# Side-chain swaps in a minibinder against a Haloferax histidine kinase

A protein surface that mixes nonpolar and charged groups poses a chemical problem: covering the former is favorable, but stripping water from the latter is costly unless they find new partners. A 72-residue minibinder faced this problem on a histidine kinase from Haloferax. All structures and outcomes here were computed, and none was checked by experiment.

Target sequence: MSETTIAATPRILAYGPPPAGPIATDRDVDVEFVGSSRELFERLTDGPVHLVVCLHAPPAFDGVEAVKGIRRFDATVPVVLASRVQNTMLNLQAIQSQVTWSVGLAGDVPVEEALSDLLVDASEWVERQVK

Starting binder: QPYLSEEELVEVLKNLDYSMDPVKIFRDFAKHFGFSEKDLAEMLKNHLRSRPDVSEFVVKYIREFIESVEAQ

The starting binder, which could not be placed reliably on the target, was the first baseline. Each round made two swaps in the baseline, meaning the best binder so far.

## Round 1: Leu4Phe and Ile25Arg

Leu4Phe and Ile25Arg were predicted to diminish binding. They enlarged a loop residue and added a charge to helix 2. Neither design had a dependable pose, so contacts could not explain the decline.

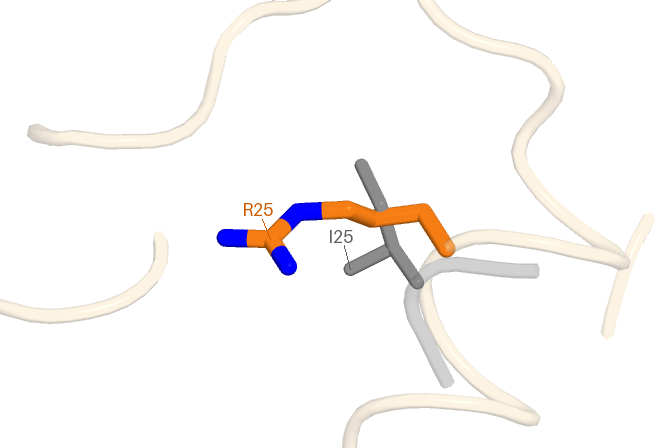
Ile25Arg is shown with the old side chain gray and the new one orange, and no target residue, otherwise blue, near enough to draw. In every panel, a dashed line is a polar contact in that particular model; the text counts only contacts that most of the models share.

## Round 2: Leu9Met and His47Leu

Leu9Met with His47Leu was predicted to be harmful. Helix 1 received a more flexible side chain, and helix 3 lost a ring capable of hydrogen bonding. The binder's placement remained uncertain, and the baseline stood.

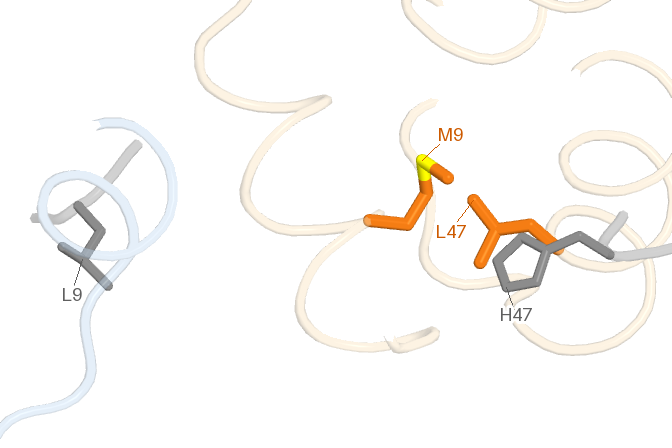
His47Leu and Leu9Met are shown on superposed binders, with no target residue in range.

## Round 3: Leu13Asn and His47Ile

Combining Leu13Asn and His47Ile lowered predicted binding. A nonpolar position in helix 1 became polar, and helix 3 received a β-branched residue. Either might have destabilized its helix, but there were no trustworthy contacts to compare.

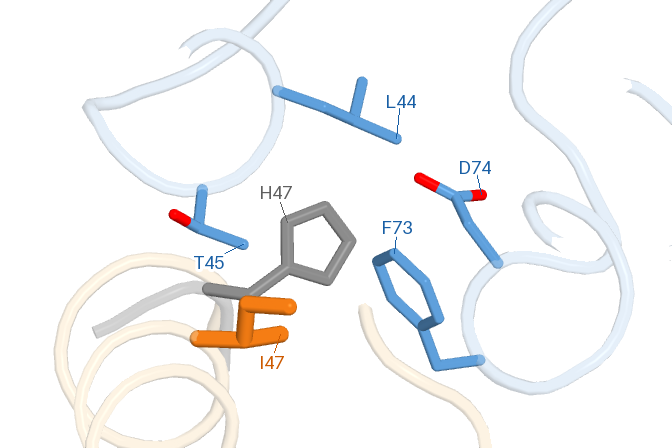
His47Ile is shown with target Leu44, Thr45, Phe73 and Asp74.

## Round 4: Asp39Glu and Ser55Pro

Asp39Glu and Ser55Pro were predicted to boost binding greatly, and both entered the baseline. A well-defined pose appeared, in which Glu39 in helix 3 formed a salt bridge with target Arg38 and the loop residue Pro55 rested against target Thr76.

Glutamate's extra methylene may have brought its charge within reach of the arginine, while proline may have stiffened the loop in a useful shape. Their contributions could not be separated.

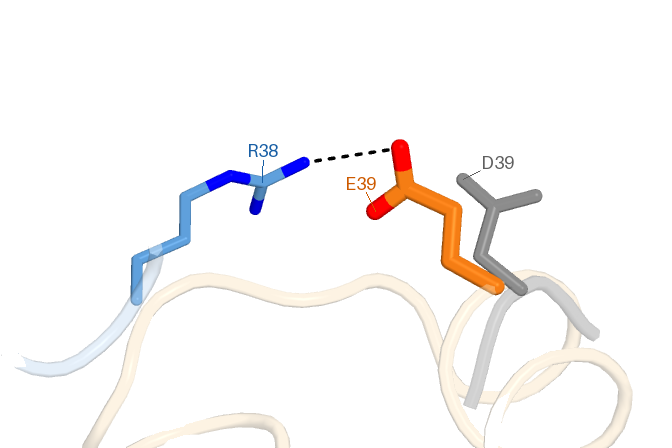
Asp39Glu is shown beside target Arg38.

## Round 5: Asp53Phe and Ile62Tyr

The pair Asp53Phe and Ile62Tyr was predicted to be severely damaging. In the baseline, the loop residue Asp53 grazed target Thr76, and Ile62 in helix 4 lay against target Phe73. The variant lost its defined pose, perhaps because one of the new rings did not fit.

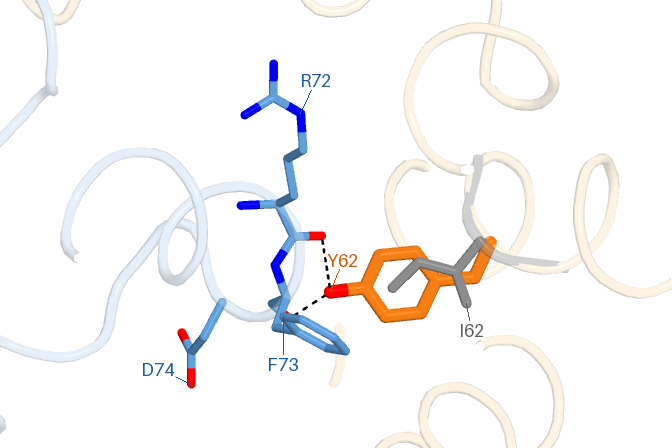
Ile62Tyr is shown with target Arg72, Phe73 and Asp74.

## Round 6: Leu9Val and Gly34Gln

With Leu9Val and Gly34Gln, predicted binding fell sharply. Leu9 in helix 1 had contacted target Ser102, and the backbone of Gly34 had hydrogen-bonded to target Arg38. The variant could not be placed reliably. Valine may have been too short, or the loop at position 34 may have needed backbone angles that favor glycine.

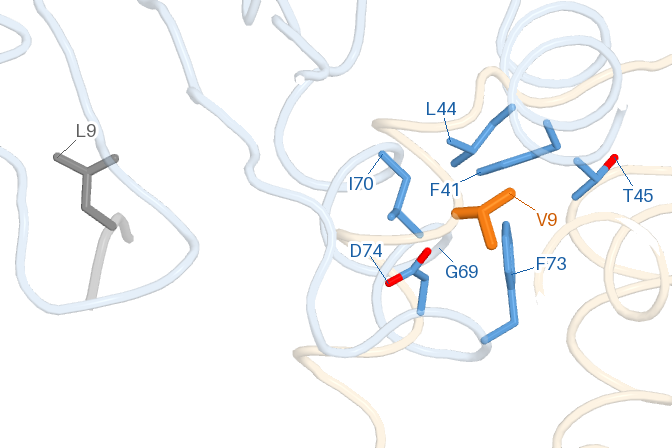
Leu9Val is overlaid on the baseline pose, with target residues including Phe41, Leu44, Ile70 and Phe73.

## Round 7: Met43Ala and His47Phe

Met43Ala and His47Phe, both in helix 3, were predicted to be very harmful. Met43 had covered target Phe41, Glu42 and Thr45. His47 had touched target Thr45, Phe73 and Asp74, hydrogen-bonding to the aspartate. Alanine offers little packing surface and a phenyl ring cannot replace that bond, either of which could explain why the pose became uncertain.

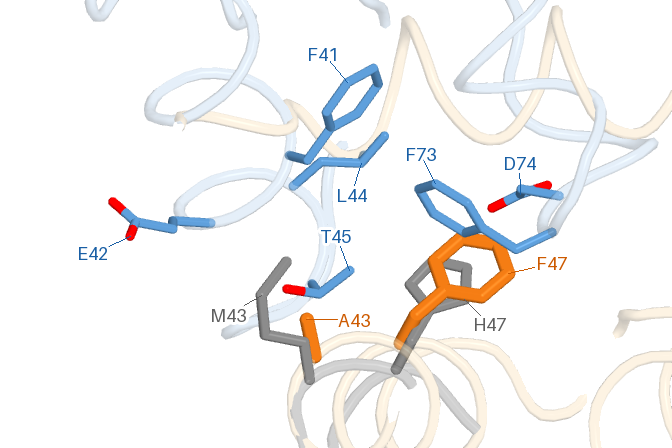
His47Phe and Met43Ala are overlaid on the baseline pose near target Phe41, Glu42, Thr45, Phe73 and Asp74.

## Round 8: Leu44Val and Pro55Lys

Leu44Val together with Pro55Lys was predicted to diminish binding. Binder position 44, in helix 3, still met target Phe73, and position 55 still met target Thr76. Binder His47 even gained a contact with target Leu44. The contacts therefore did not explain the loss, though valine's lower helix propensity or a looser loop might have contributed.

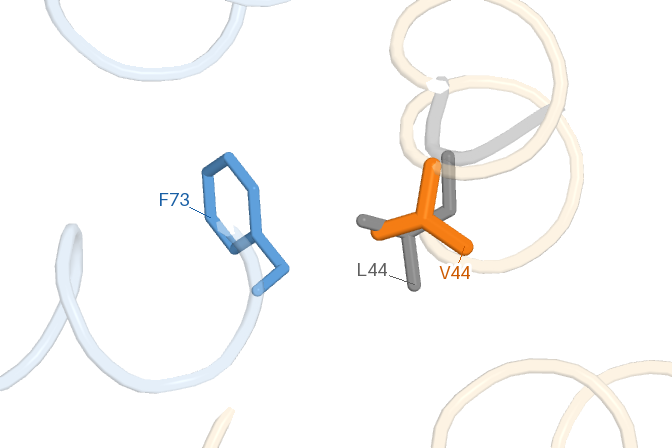
Leu44Val is shown beside target Phe73.

## Round 9: Pro2Gln and Phe33Gln

Pro2Gln and Phe33Gln were predicted to be highly damaging. Pro2, in the N-terminal loop, had brushed target Ala57, Pro58 and Arg84, whereas Gln2 found no lasting partner. Phe33 in helix 2 had lain against target Ser37, Phe41 and Glu65. The variant adopted a different pose, with Gln33 hydrogen-bonded to target Thr88 and Asn91. These new bonds apparently did not compensate for the lost arrangement.

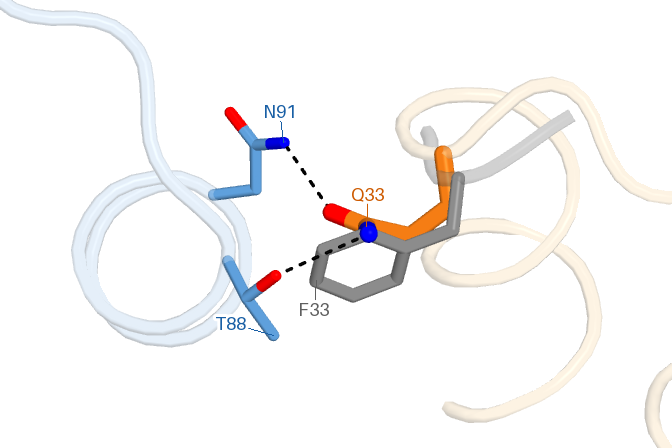
Phe33Gln is shown on superposed binders with target Thr88 and Asn91.

## Round 10: Gln1Asn and Val54Leu

Gln1Asn and Val54Leu, both in loops, were predicted to be strongly advantageous and were carried forward. Gln1 had lacked a steady partner, while Asn1 lightly touched target His56 and Pro58. Val54 had only grazed target Phe73, while Leu54 settled against target Asp74.

Elsewhere, binder Leu16 gained a contact with target Arg72, and binder Arg51 a hydrogen bond to target Thr76. The longer leucine may have seated its loop better, although neither swap was tested alone.

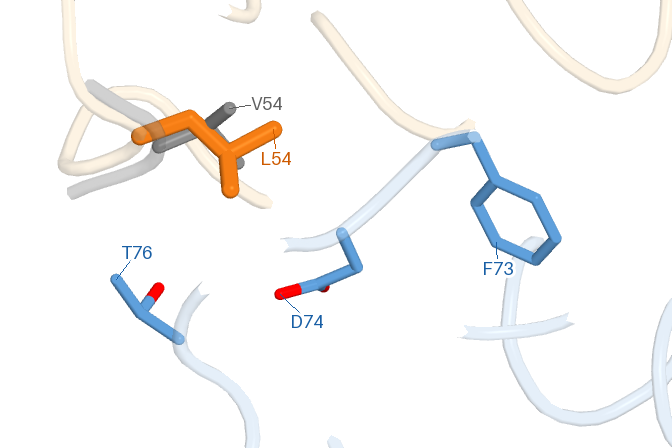
Val54Leu is shown with target Phe73, Asp74 and Thr76.

## Round 11: Ser50Ile and Ile62Met

Ser50Ile and Ile62Met were predicted to be harmless but no improvement, so the baseline stayed. Ser50 in helix 3 had touched target Gly47, and Ile50 also reached target Asp46 and Pro48. Met62 preserved the contact with target Phe73. Binder Val58 now met that ring too, and binder Asn46 hydrogen-bonded to the backbone of target Thr45. Additional contacts thus did not guarantee better predicted binding.

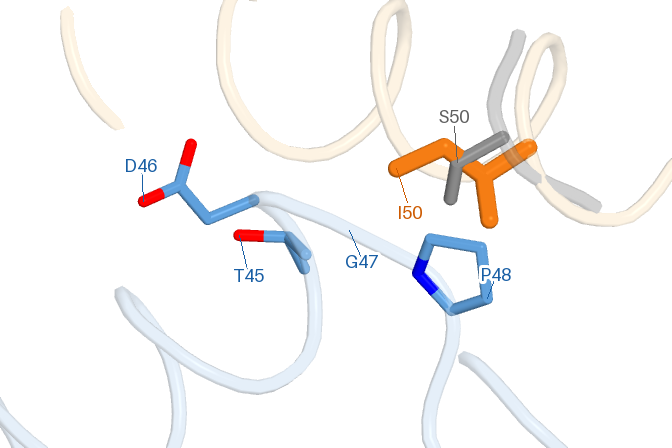
Ser50Ile is shown with target Thr45, Asp46, Gly47 and Pro48.

## Round 12: Glu11Asp and Arg51Glu

Glu11Asp and Arg51Glu were predicted to diminish binding greatly, leaving no dependable pose. Glu11 in helix 1 had only skimmed target Lys68, but the loop residue Arg51 had formed a salt bridge with target Asp74 and a hydrogen bond with target Thr76. Reversing the charge beside the aspartate seemed the likelier cause.

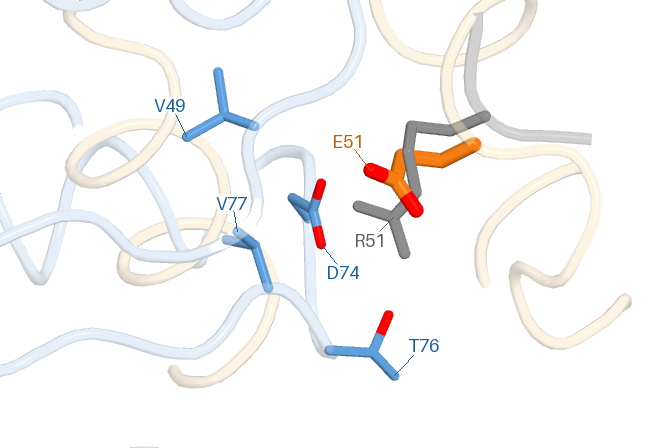
Arg51Glu is overlaid on the baseline pose near target Val49, Asp74, Thr76 and Val77.

## Round 13: Phe35Met and Arg51Gln

For Phe35Met with Arg51Gln, the prediction was one of severe harm. The loop residue Phe35 had nestled against target Arg38, Phe41 and Glu42, and the variant's placement was uncertain. Methionine lacks a flat aromatic face, and neutral glutamine cannot form a salt bridge with target Asp74. Both replacements of Arg51 accompanied large losses, suggesting without proving that its charge mattered.

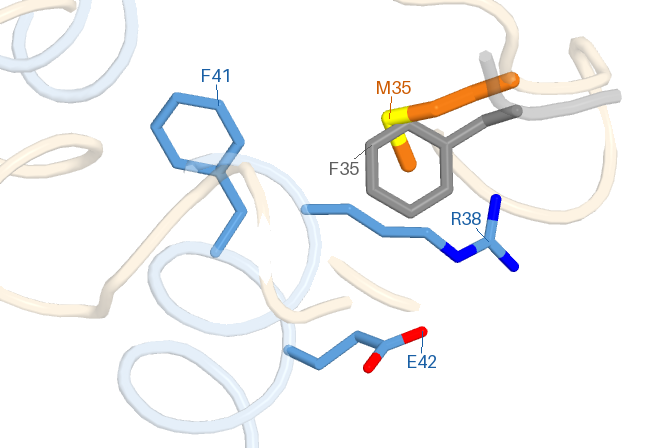
Phe35Met is overlaid on the baseline pose near target Arg38, Phe41 and Glu42.

## Round 14: Leu44Val and Pro55Leu

Leu44Val and Pro55Leu were predicted to be very damaging. Their respective contacts with target Phe73 and Thr76 persisted and offered no explanation. As in round 8, valine arrived while proline left, so the cost could have come from either position.

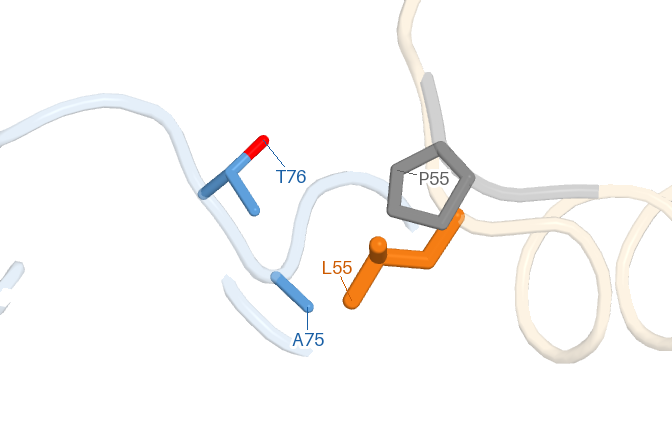
Pro55Leu is shown with target Ala75 and Thr76.

## Round 15: Ile25Tyr and Leu44Tyr

Introducing Ile25Tyr and Leu44Tyr was predicted to diminish binding steeply. Binder Ile25 had leaned on target Arg72, and binder Leu44 on target Phe73. No reliable pose remained, possibly because the bulky tyrosines crowded this patch or the binder's own core.

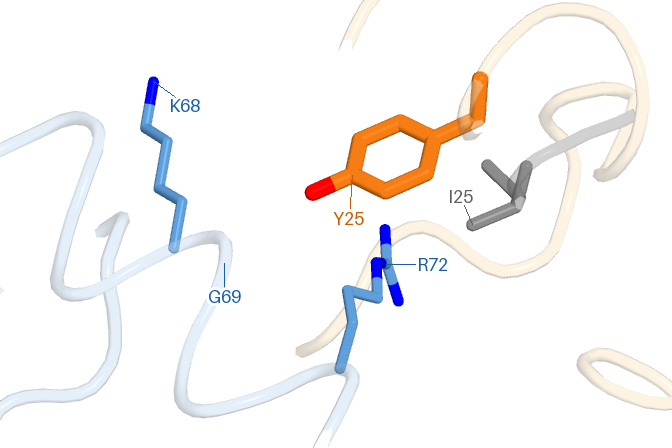
Ile25Tyr is shown with target Lys68, Gly69 and Arg72.

## Round 16: Ile25Arg and Phe33Asp

Ile25Arg and Phe33Asp were predicted to be tolerated, roughly matching the baseline without replacing it. Arg25 kept the contact with target Arg72 despite their like charges. Phe33 had touched target Ser37 and Phe41; Asp33 hydrogen-bonded to the first and still touched the second. The pose shifted, and binder Tyr3 lost its contacts with target Arg84, Val85 and Gln86.

The new bond may have offset these costs. The result also cautioned against blaming rounds 1 and 9 solely on positions 25 and 33.

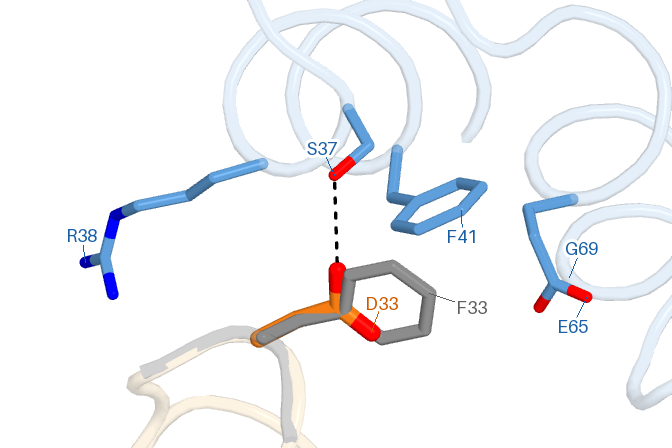
Phe33Asp is shown with target Ser37, Arg38, Phe41, Glu65 and Gly69.

## The final design and the target's preferences

The best design came from round 10 and carried Gln1Asn, Asp39Glu, Val54Leu and Ser55Pro. It had a confidently modelled interface and was predicted to bind far better than the start.

Final binder: NPYLSEEELVEVLKNLDYSMDPVKIFRDFAKHFGFSEKELAEMLKNHLRSRPDLPEFVVKYIREFIESVEAQ

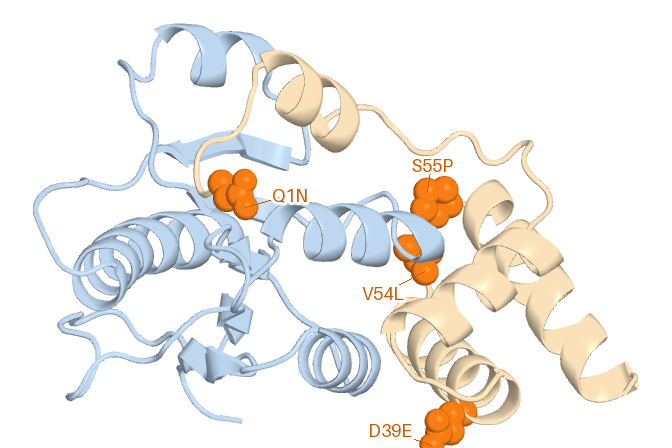
The final complex is shown with the target pale blue, the binder pale orange and the side chains that differ from the start as orange spheres.

The predictions favored broad nonpolar coverage of target Phe41, Arg72 and Phe73, supplied largely by binder Phe26, Phe29, Phe35, Met43, Leu44 and Ile62. Binder Leu4, Leu9, Val12 and Leu13 covered a second patch that included target Val64, Leu81, Leu92 and Ile95.

Around this packing, they favored complementary polar groups: Glu39 and the Gly34 backbone for target Arg38, and His47 and Arg51 for target Asp74. Leucine at binder position 54 and proline at 55 were favored beside target Asp74 and Thr76. Binder positions 25, 33, 50 and 62 accepted some alternatives.

Because all swaps came in pairs, single-position preferences remained inferences. Within that limit, the predictions argued against removing the binder's positive charge at 51, replacing Gly34 or Pro55, shortening the side chains at 9, 43 or 44, and putting tyrosine at 25, 44 or 62.